Student: The target is an ArsR-type helix-turn-helix protein from Actinomycetes. Where does our nanobody sit on it?

Tutor: On a surface formed by the N-terminal region, neighboring helices and a strand, with charged side chains around a hydrophobic patch.

Student: The target sequence is MTLTRAERIELLQAVADPVRWAVLEELADTTKCVCDIRKRVPVPANLLSYHLKVLRDTGLVTATRRGRWIDYALADDARRLMHAALPGGPAEGPA

The starting nanobody is QVQLQESGGGLVQPGGSLRLSCAASGTLADIDVVGWYRQAPGKERELVASINKRRIRLYAESVEGRFTISRDNVKNTLYLQMNSLKPEDTAMYYCRDQNYKSWGQGTQVTVSS

Structure prediction before any mutation:
């Protein structure tokens, strides 16, 4: 068993938002703190925190504390998760 | 920040089962993504299974249907139930915290007649 249909929909819903899409693009190749993300994704800090929580909870983004800073990165397997979530995705088990 | 300790490995015959445990020193519930990886001699370390806070589980194709990952935030422990073991599953198995990129020391699984 891999991803259920409900899990696949939840993952796709997490990706299918303009702000979250932009955040994923900013993190595609590098780790960034909130301030660096906001330079290219100019939304209020509380709104960005909400979107980051959605991405973290679904396993697309991870957070680490570095002193008083929080750094965000794509999870190791974020791209594999997104591909598995597509209808008819690779290694898909029963929906 | 979180330290990980694997256990439960051993020698088992083909078709057998093992359950690996990964005890976390910190709070497992605070880790966004945690999983099991393995490395056979002469091969790259590869994902076996991962689980996130929503308990969405991702498995490698080679273990699908045979392995089950689970996360017990009360016991602060990550599990890997490994059924129908094959010689190809022989490897050092590592628990990984994807937030801080930390690894446990590993537990050896050997599947051999």
């Amino acid at each position: 068993m891999t991803l259920t249909r409900a899990e696949r929909i939840e993952l796709l819903q997490a990706v299918a938002d303009p702000v979250r899409w932009a955040v994923l693009e900013e993190l595609a190749d590098t780790t960034k703190c909130v301030c660096d993300i906001r330079k290219r994704v100019p939304v209020p800090a509380n709104l960005l925190s909400y979107h980051l929580k959605v991405l973290r909870d679904t396993g697309l983004v991870t957070a680490t504390r570095r002193g008083r800073w929080i750094d965000y990165a794509l999870a190791d397997d974020a791209r594999r998760l997104m591909h598995a979530a597509l209808p008819g995705g690779p290694a898909e088990g029963p929906a | 920040q979180v330290q990980l300790q694997e256990s439960g490995g051993g020698l088992v015959q083909p078709g057998g089962s093992l359950r690996l445990s990964c005890a976390a020193s910190g709070t497992l519930a605070d880790i966004d993504v945690v999983g099991w990886y393995r490395q056979a001699p002469g091969k790259e370390r590869e994902l076996v299974a991962s689980i996130n806070k929503r308990r969405i589980r991702l498995y490698a194709e080679s273990v699908e249907g045979r392995f089950t990952i689970s996360r017990d935030n009360v016991k602060n422990t990550l599990y890997l139930q490994m059924n129908s073991l094959k010689p190809e599953d022989t490897a050092m198995y590592y628990c990984r915290d994807q937030n801080y990129k930390s690894w446990g020391q590993g537990t050896q699984v050997t599947v051999s007649s």

Tutor: We number sequentially along each chain, without an antibody scheme. All structures and binding effects here are computed estimates, untested by experiment. Mutations are always in the binder, and each design builds on, and is compared with, the best design so far.

Student: In CDR1, Asp32 makes a salt bridge with target Arg56. It and CDR3's Asn99 both touch target Thr62 and hydrogen-bond to the Ala63 backbone. Good or bad for binding: aspartate 32 to serine with asparagine 99 to glutamate?

Tutor: Very bad, the prediction says. Glu99 takes over the salt bridge, but Ser32 loses Thr62 and Ala63. The binder's Tyr100 and Lys101 also lose their original contacts, so relocating the charge may unsettle CDR3.

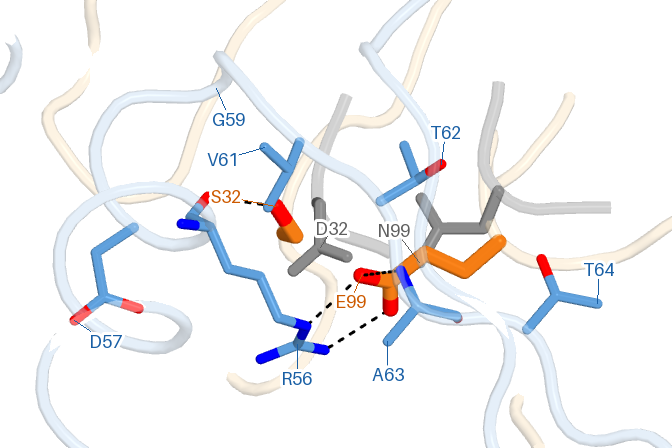
Aspartate 32 to serine and asparagine 99 to glutamate near target Arg56, Thr62 and Ala63, with old side chains gray, new ones orange and the target blue. In every panel, a dashed line is a polar contact in that particular model; a bond that most other predictions lack is treated as absent in the text.

Student: At those same contacts, what is the expected effect of aspartate 32 to isoleucine with asparagine 99 to glutamate?

Tutor: It is expected to diminish binding greatly, and no reliable binding arrangement emerges. Isoleucine's side chain offers neither charge nor hydrogen bonds, and Glu99 apparently cannot compensate.

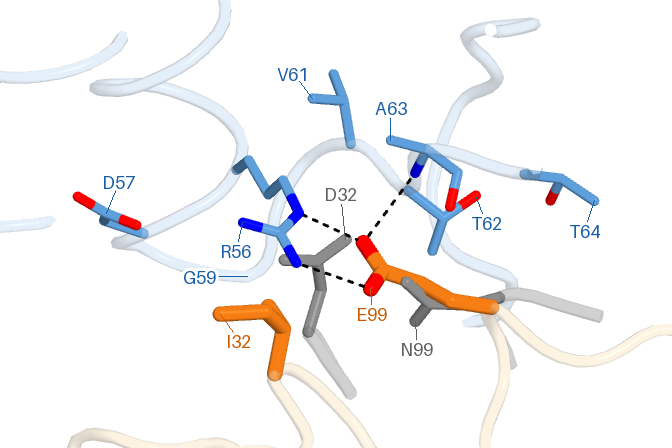
Aspartate 32 to isoleucine and asparagine 99 to glutamate near target Arg56, Thr62 and Ala63.

Student: Binder Arg55 grazes target Glu7, while binder Arg96 forms a salt bridge with target Asp76. Briefly: arginine 55 to asparagine, arginine 96 to lysine, and binding?

Tutor: They improve it in the prediction, and both carry forward. Lys96 keeps the salt bridge and Asn55 remains peripheral, so the contacts don't explain the gain.

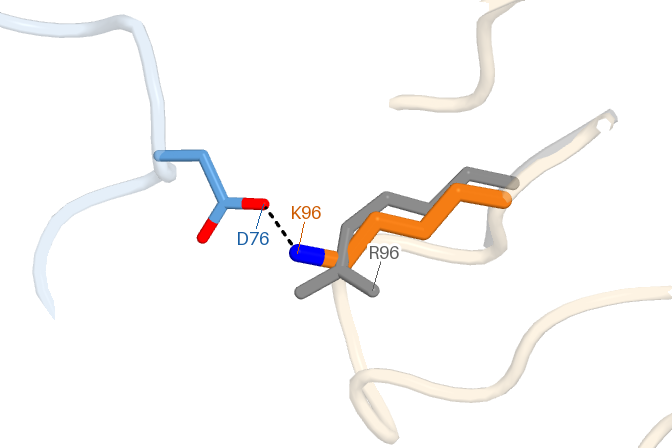
Arginine 96 to lysine beside target Asp76.

Student: In CDR2, Lys53 lies near the target's similarly charged Arg56, and Arg57 brushes target Leu3. Weaker or stronger with lysine 53 to glutamine and arginine 57 to alanine?

Tutor: Neither, as modeled, so they are not adopted here. Gln53 removes the like charge and rests against target Asp57, while Ala57 hardly reaches the target. Any relief from repulsion may be small or offset.

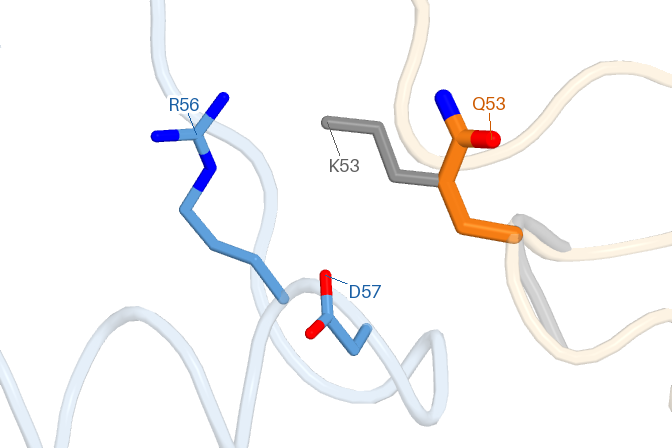
Lysine 53 to glutamine near target Arg56 and Asp57.

Student: Binder Leu58 now contacts target Met1, Arg80 and Leu81. Binder Tyr100 lies against target Thr64 and hydrogen-bonds to the Arg65 backbone. Can leucine 58 to phenylalanine with tyrosine 100 to phenylalanine be regarded as beneficial?

Tutor: No, the pair is predicted to be detrimental. Phe58 trades Met1 for target Asp77, and Phe100 loses the hydrogen bond and most of its packing. The bulkier ring at 58 and missing hydroxyl at 100 could both contribute.

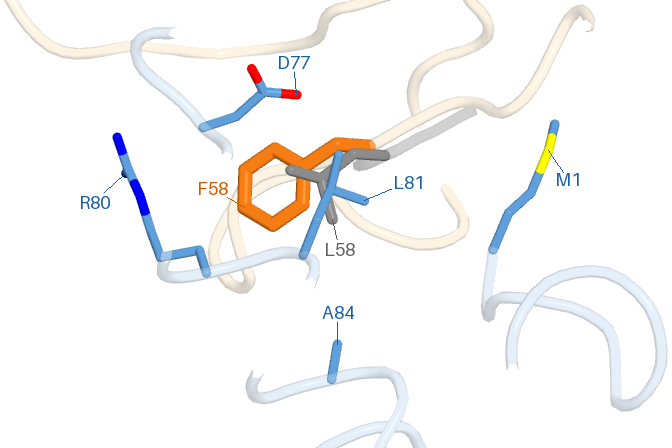
Leucine 58 to phenylalanine among target Met1, Asp77, Arg80 and Leu81.

Student: Binder Asp32 pairs with target Arg56, and binder Lys101 with target Asp76. Good or bad: aspartate 32 to glycine with lysine 101 to glutamate?

Tutor: Predicted to be very bad, with no dependable model of the complex. Losing both salt bridges and putting an acid near Asp76 is a plausible cause.

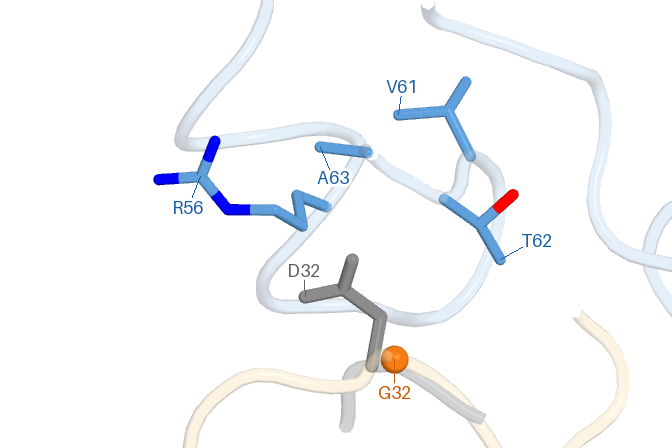
Aspartate 32 to glycine near target Arg56, Thr62 and Ala63.

Student: With Leu58 against target Leu81 and Lys101 paired with target Asp76, what should we expect from leucine 58 to valine and lysine 101 to histidine?

Tutor: Greatly diminished binding is expected, and the binder's placement becomes uncertain. Branched valine may fit poorly, while mostly neutral histidine is a doubtful partner for aspartate.

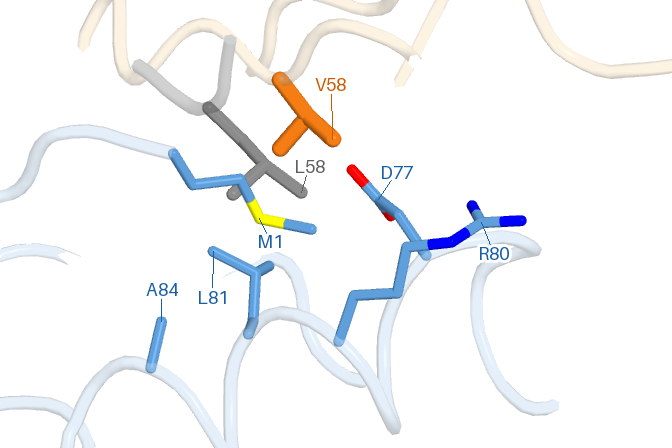
Leucine 58 to valine near target Met1, Arg80 and Leu81.

Student: Binder Ile56 rests on target Glu7 and Leu11, and binder Asn99 on target Thr62 and Ala63. How do isoleucine 56 to lysine and asparagine 99 to threonine affect binding?

Tutor: They severely impair predicted binding, leaving no convincing pose. Despite the nearby acid, lysine may suit Leu11 poorly, and threonine may not reproduce asparagine's hydrogen bond.

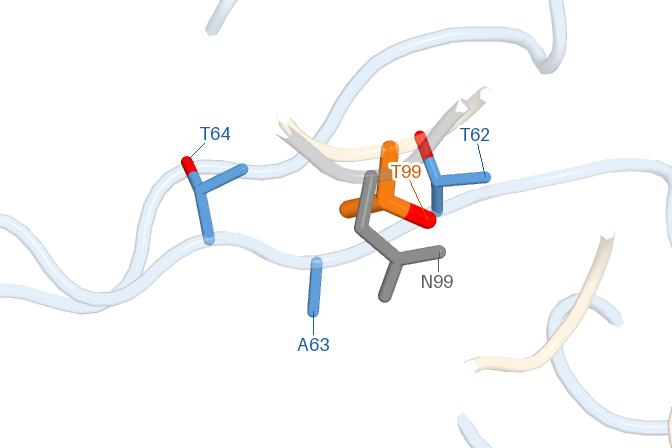
Asparagine 99 to threonine, overlaid on the earlier pose near target Thr62, Ala63 and Thr64.

Student: Binder Tyr59 skims target Met1, Thr2 and Arg80, while Tyr100 bonds to the target's Arg65 backbone. Weaker or stronger with tyrosine 59 to threonine and tyrosine 100 to phenylalanine?

Tutor: Weaker, by prediction. Thr59 stays marginal, and Phe100 packs against target Thr64 but lacks the hydrogen bond. That points toward the hydroxyl mattering, without isolating it.

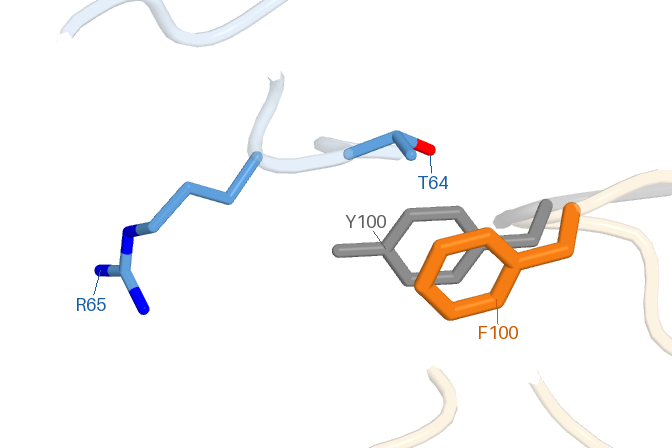
Tyrosine 100 to phenylalanine beside target Thr64 and Arg65.

Student: Returning to Leu58 on target Leu81 and Lys101 on target Asp76, is leucine 58 to glycine with lysine 101 to arginine beneficial?

Tutor: No, it is modeled as detrimental. Arg101 keeps the salt bridge, but Gly58 gives up the packing, and the backbone bond between binder Arg54 and target Asp57 disappears. The loss is milder than in the valine design, so size at 58 alone cannot explain both.

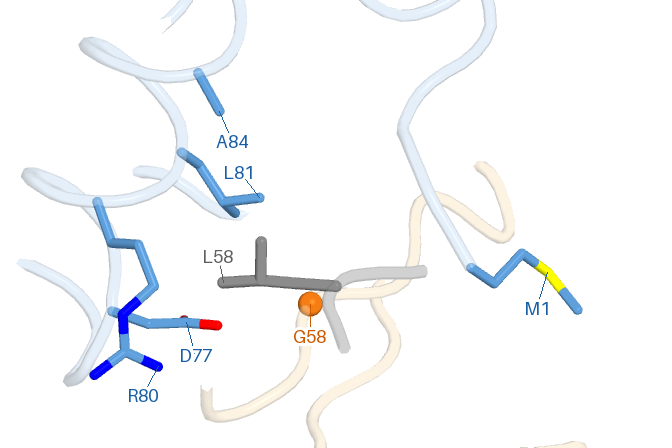
Leucine 58 to glycine near target Met1, Asp77, Arg80 and Leu81.

Student: Asn99 and Tyr100 bond to the target backbone at Ala63 and Arg65. Good or bad: asparagine 99 to aspartate with tyrosine 100 to glutamine?

Tutor: Bad, in the prediction. Both bonds go, and Gln100 scarcely reaches target Thr64. Asp99 gains a backbone hydrogen bond to Thr64, which seems insufficient compensation.

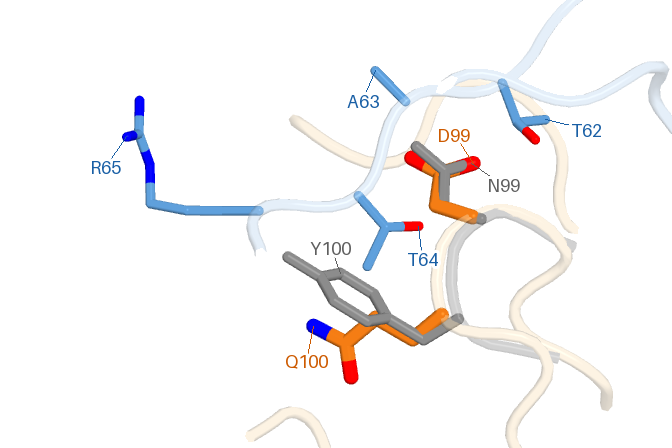
Asparagine 99 to aspartate and tyrosine 100 to glutamine along target Thr62 to Arg65.

Student: Binder Asn52 touches target Thr58 and Gly59, bonding to the Thr58 backbone, and binder Arg57 brushes target Leu3. What is expected from asparagine 52 to serine with arginine 57 to alanine?

Tutor: Enhanced binding is expected, making this the best design so far. Ser52 bonds to the target's Asp57 backbone instead. The binder also gains backbone hydrogen bonds from Ala57 to target Glu7 and Tyr59 to target Thr2. Smaller side chains may let CDR2 settle closer. Ala57 brought no net gain alongside Gln53, so serine or the combination may be responsible.

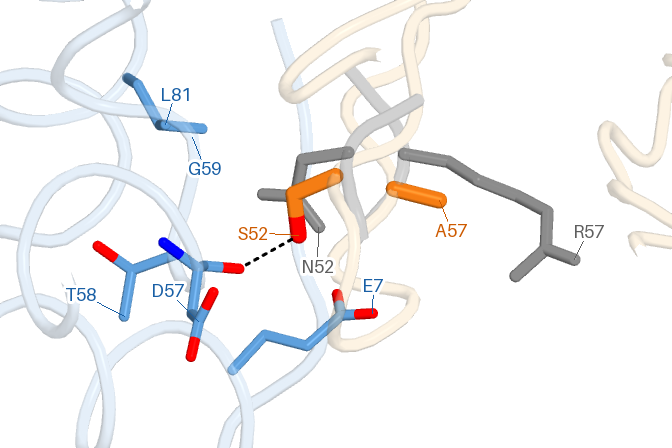
Asparagine 52 to serine and arginine 57 to alanine near target Glu7, Asp57 and Thr58.

Student: Binder Lys53 still faces target Arg56. Binder Arg54 has a salt bridge to target Glu10 and a backbone bond to Asp57. Briefly: lysine 53 to glutamine, arginine 54 to lysine, and binding?

Tutor: Predicted binding improves, and both are kept. Lys54 preserves those interactions, while Gln53 removes the like charge. Less repulsion could help, but Gln53 gave no net gain in its earlier pairing, so the credit is uncertain.

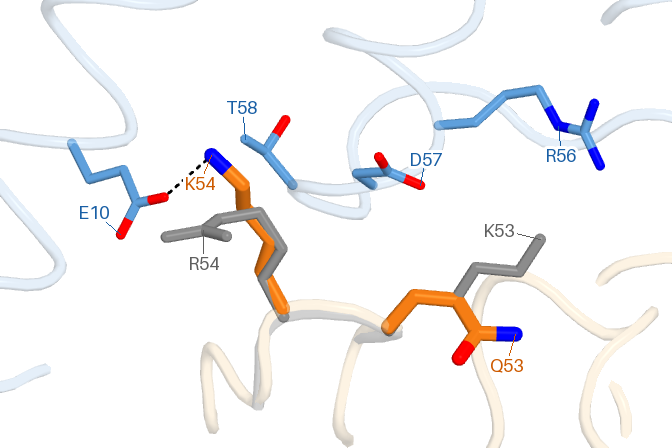
Lysine 53 to glutamine and arginine 54 to lysine near target Glu10, Arg56 and Asp57.

Student: Ser52 sits against target Asp57 and Thr58, and Tyr100 against target Thr64 and Arg65. Weaker or stronger with serine 52 to glutamate and tyrosine 100 to aspartate?

Tutor: Much weaker, as computed, with no trustworthy pose. Glutamate probably crowds a tight spot near an acid, and aspartate lacks tyrosine's ring and reach.

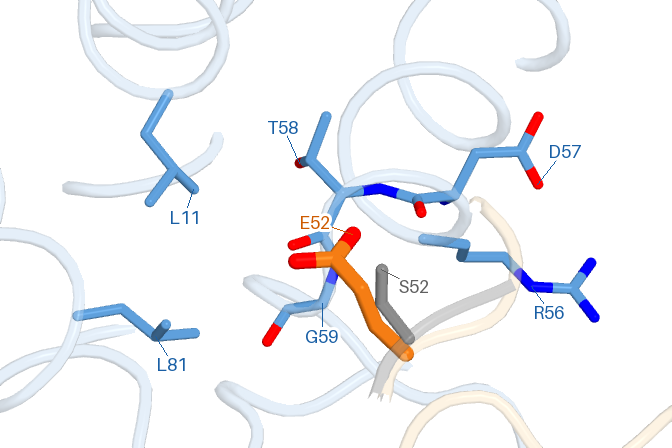
Serine 52 to glutamate, overlaid on the earlier pose near target Asp57, Thr58 and Gly59.

Student: Binder Ile56 now contacts target Glu7, Glu10, Leu11 and Thr58, and binder Leu58 contacts target Met1, Leu3 and Leu81. Can isoleucine 56 to asparagine with leucine 58 to isoleucine be considered beneficial?

Tutor: No, it is predicted to be highly detrimental. Asn56 makes only glancing contacts, Ile58 loses Met1 and Leu3, and binder Ala57 loses its hydrogen bond. Poorer hydrophobic packing likely loosens CDR2.

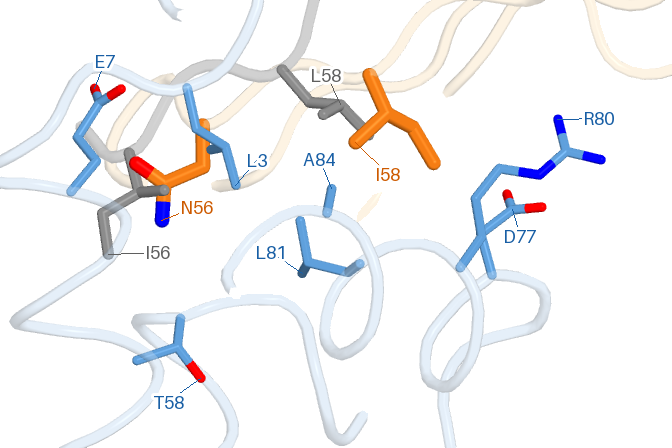
Isoleucine 56 to asparagine and leucine 58 to isoleucine near target Leu3, Glu7, Thr58 and Leu81.

Student: With Asp32 bridging to target Arg56 and Ile56 covering target Leu11, are aspartate 32 to asparagine and isoleucine 56 to alanine good or bad?

Tutor: Very bad, by prediction, and the docking is unreliable. Asparagine keeps the shape but drops the charge, while alanine removes packing surface. Either could be responsible.

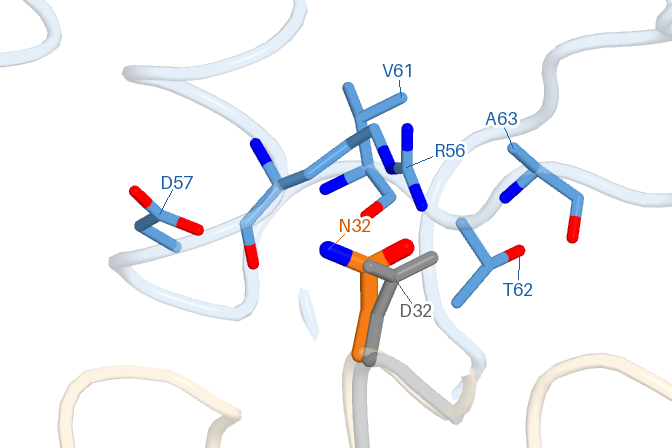
Aspartate 32 to asparagine, overlaid on the earlier pose near target Arg56, Thr62 and Ala63.

Student: Gln53 grazes target Asp57, and Leu58 rests on target Met1, Leu3 and Leu81. What is the expected effect of glutamine 53 to isoleucine with leucine 58 to isoleucine?

Tutor: Sharply diminished binding is expected. Ile53 packs against Asp57 and Ile58 trades Leu3 for target Arg80. Binder Glu64 gains hydrogen bonds, but Ala57 and Tyr59 lose theirs. Both Ile58 designs lose the Ala57 bond, suggesting that branching near the backbone disturbs this stretch.

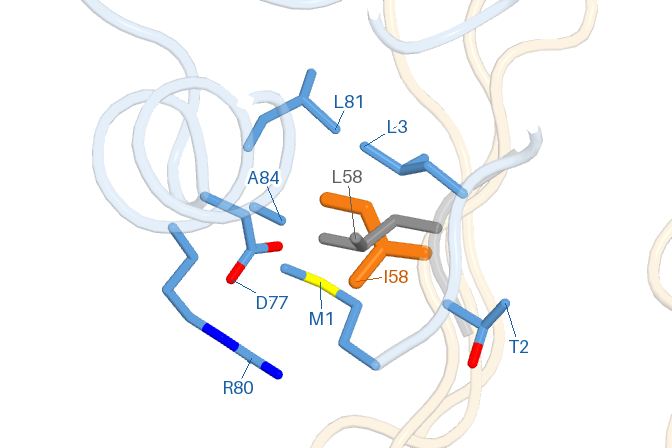
Leucine 58 to isoleucine near target Met1, Leu3, Arg80 and Leu81.

Student: Again taking Asp32 at target Arg56 and Leu58 at target Leu81, what do aspartate 32 to glutamate and leucine 58 to aspartate do to binding?

Tutor: They greatly impair it in the modeling, which finds no credible arrangement. A charge in the hydrophobic patch is probably costly, so this says little about glutamate at 32 alone.

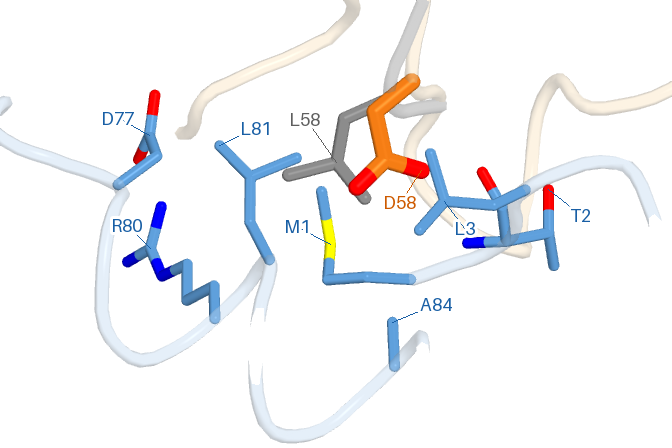
Leucine 58 to aspartate, overlaid on the earlier pose near target Leu3, Asp77 and Leu81.

Student: Gln53 lies by target Asp57, and Tyr100 by target Thr64 and Arg65. Weaker or stronger with glutamine 53 to glutamate and tyrosine 100 to aspartate?

Tutor: Predicted to be much weaker, without a reliable pose. Glu53 may repel Asp57, and Asp100 probably cannot replace tyrosine's contacts, even with Arg65 nearby.

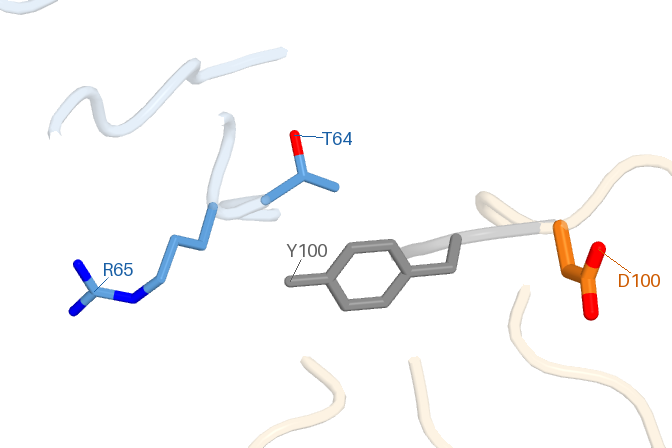
Tyrosine 100 to aspartate, overlaid on the earlier pose beside target Thr64 and Arg65.

Student: Which design is best overall?

Tutor: The one with Ser52, Gln53, Lys54, Asn55, Ala57 and Lys96. It has a confidently modeled interface and is predicted to bind far better than the start.

Its sequence is QVQLQESGGGLVQPGGSLRLSCAASGTLADIDVVGWYRQAPGKERELVASISQKNIALYAESVEGRFTISRDNVKNTLYLQMNSLKPEDTAMYYCKDQNYKSWGQGTQVTVSS

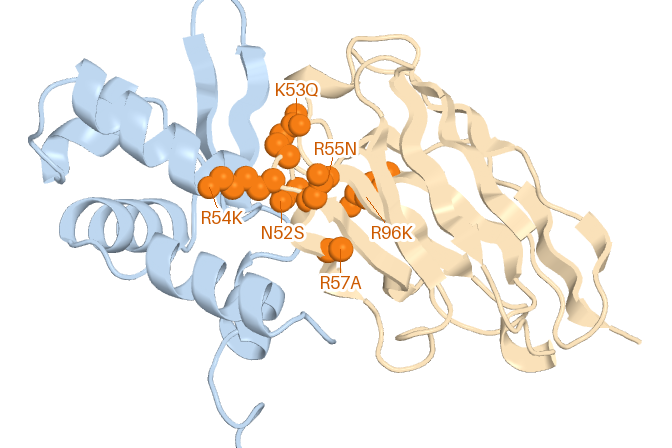
The final complex, with the target pale blue, the binder pale orange and side chains differing from the start as orange spheres.

Student: So what does this target want from a binder?

Tutor: The predictions favor matched charges: binder Asp32 against target Arg56, Lys54 against Glu10, and Lys96 and Lys101 against Asp76. They favor hydrophobic packing from binder Ile56 on target Leu11 and Thr58, and from binder Leu58 on target Met1, Leu3 and Leu81. In CDR3, binder Gln98, Asn99 and Tyr100 supply hydrogen bonds to the target backbone at Asp76, Ala63 and Arg65. In CDR2, small residues at 52 and 57 and a neutral, polar one at 53 appear to suit a close fit.

Because mutations come in pairs, individual preferences remain inferences. Still, the predictions argue against replacing binder Asp32, Asn99 or Tyr100, shrinking Ile56 or making it polar, swapping Leu58 even for isoleucine, or placing acids beside the target's Asp57 and Asp76.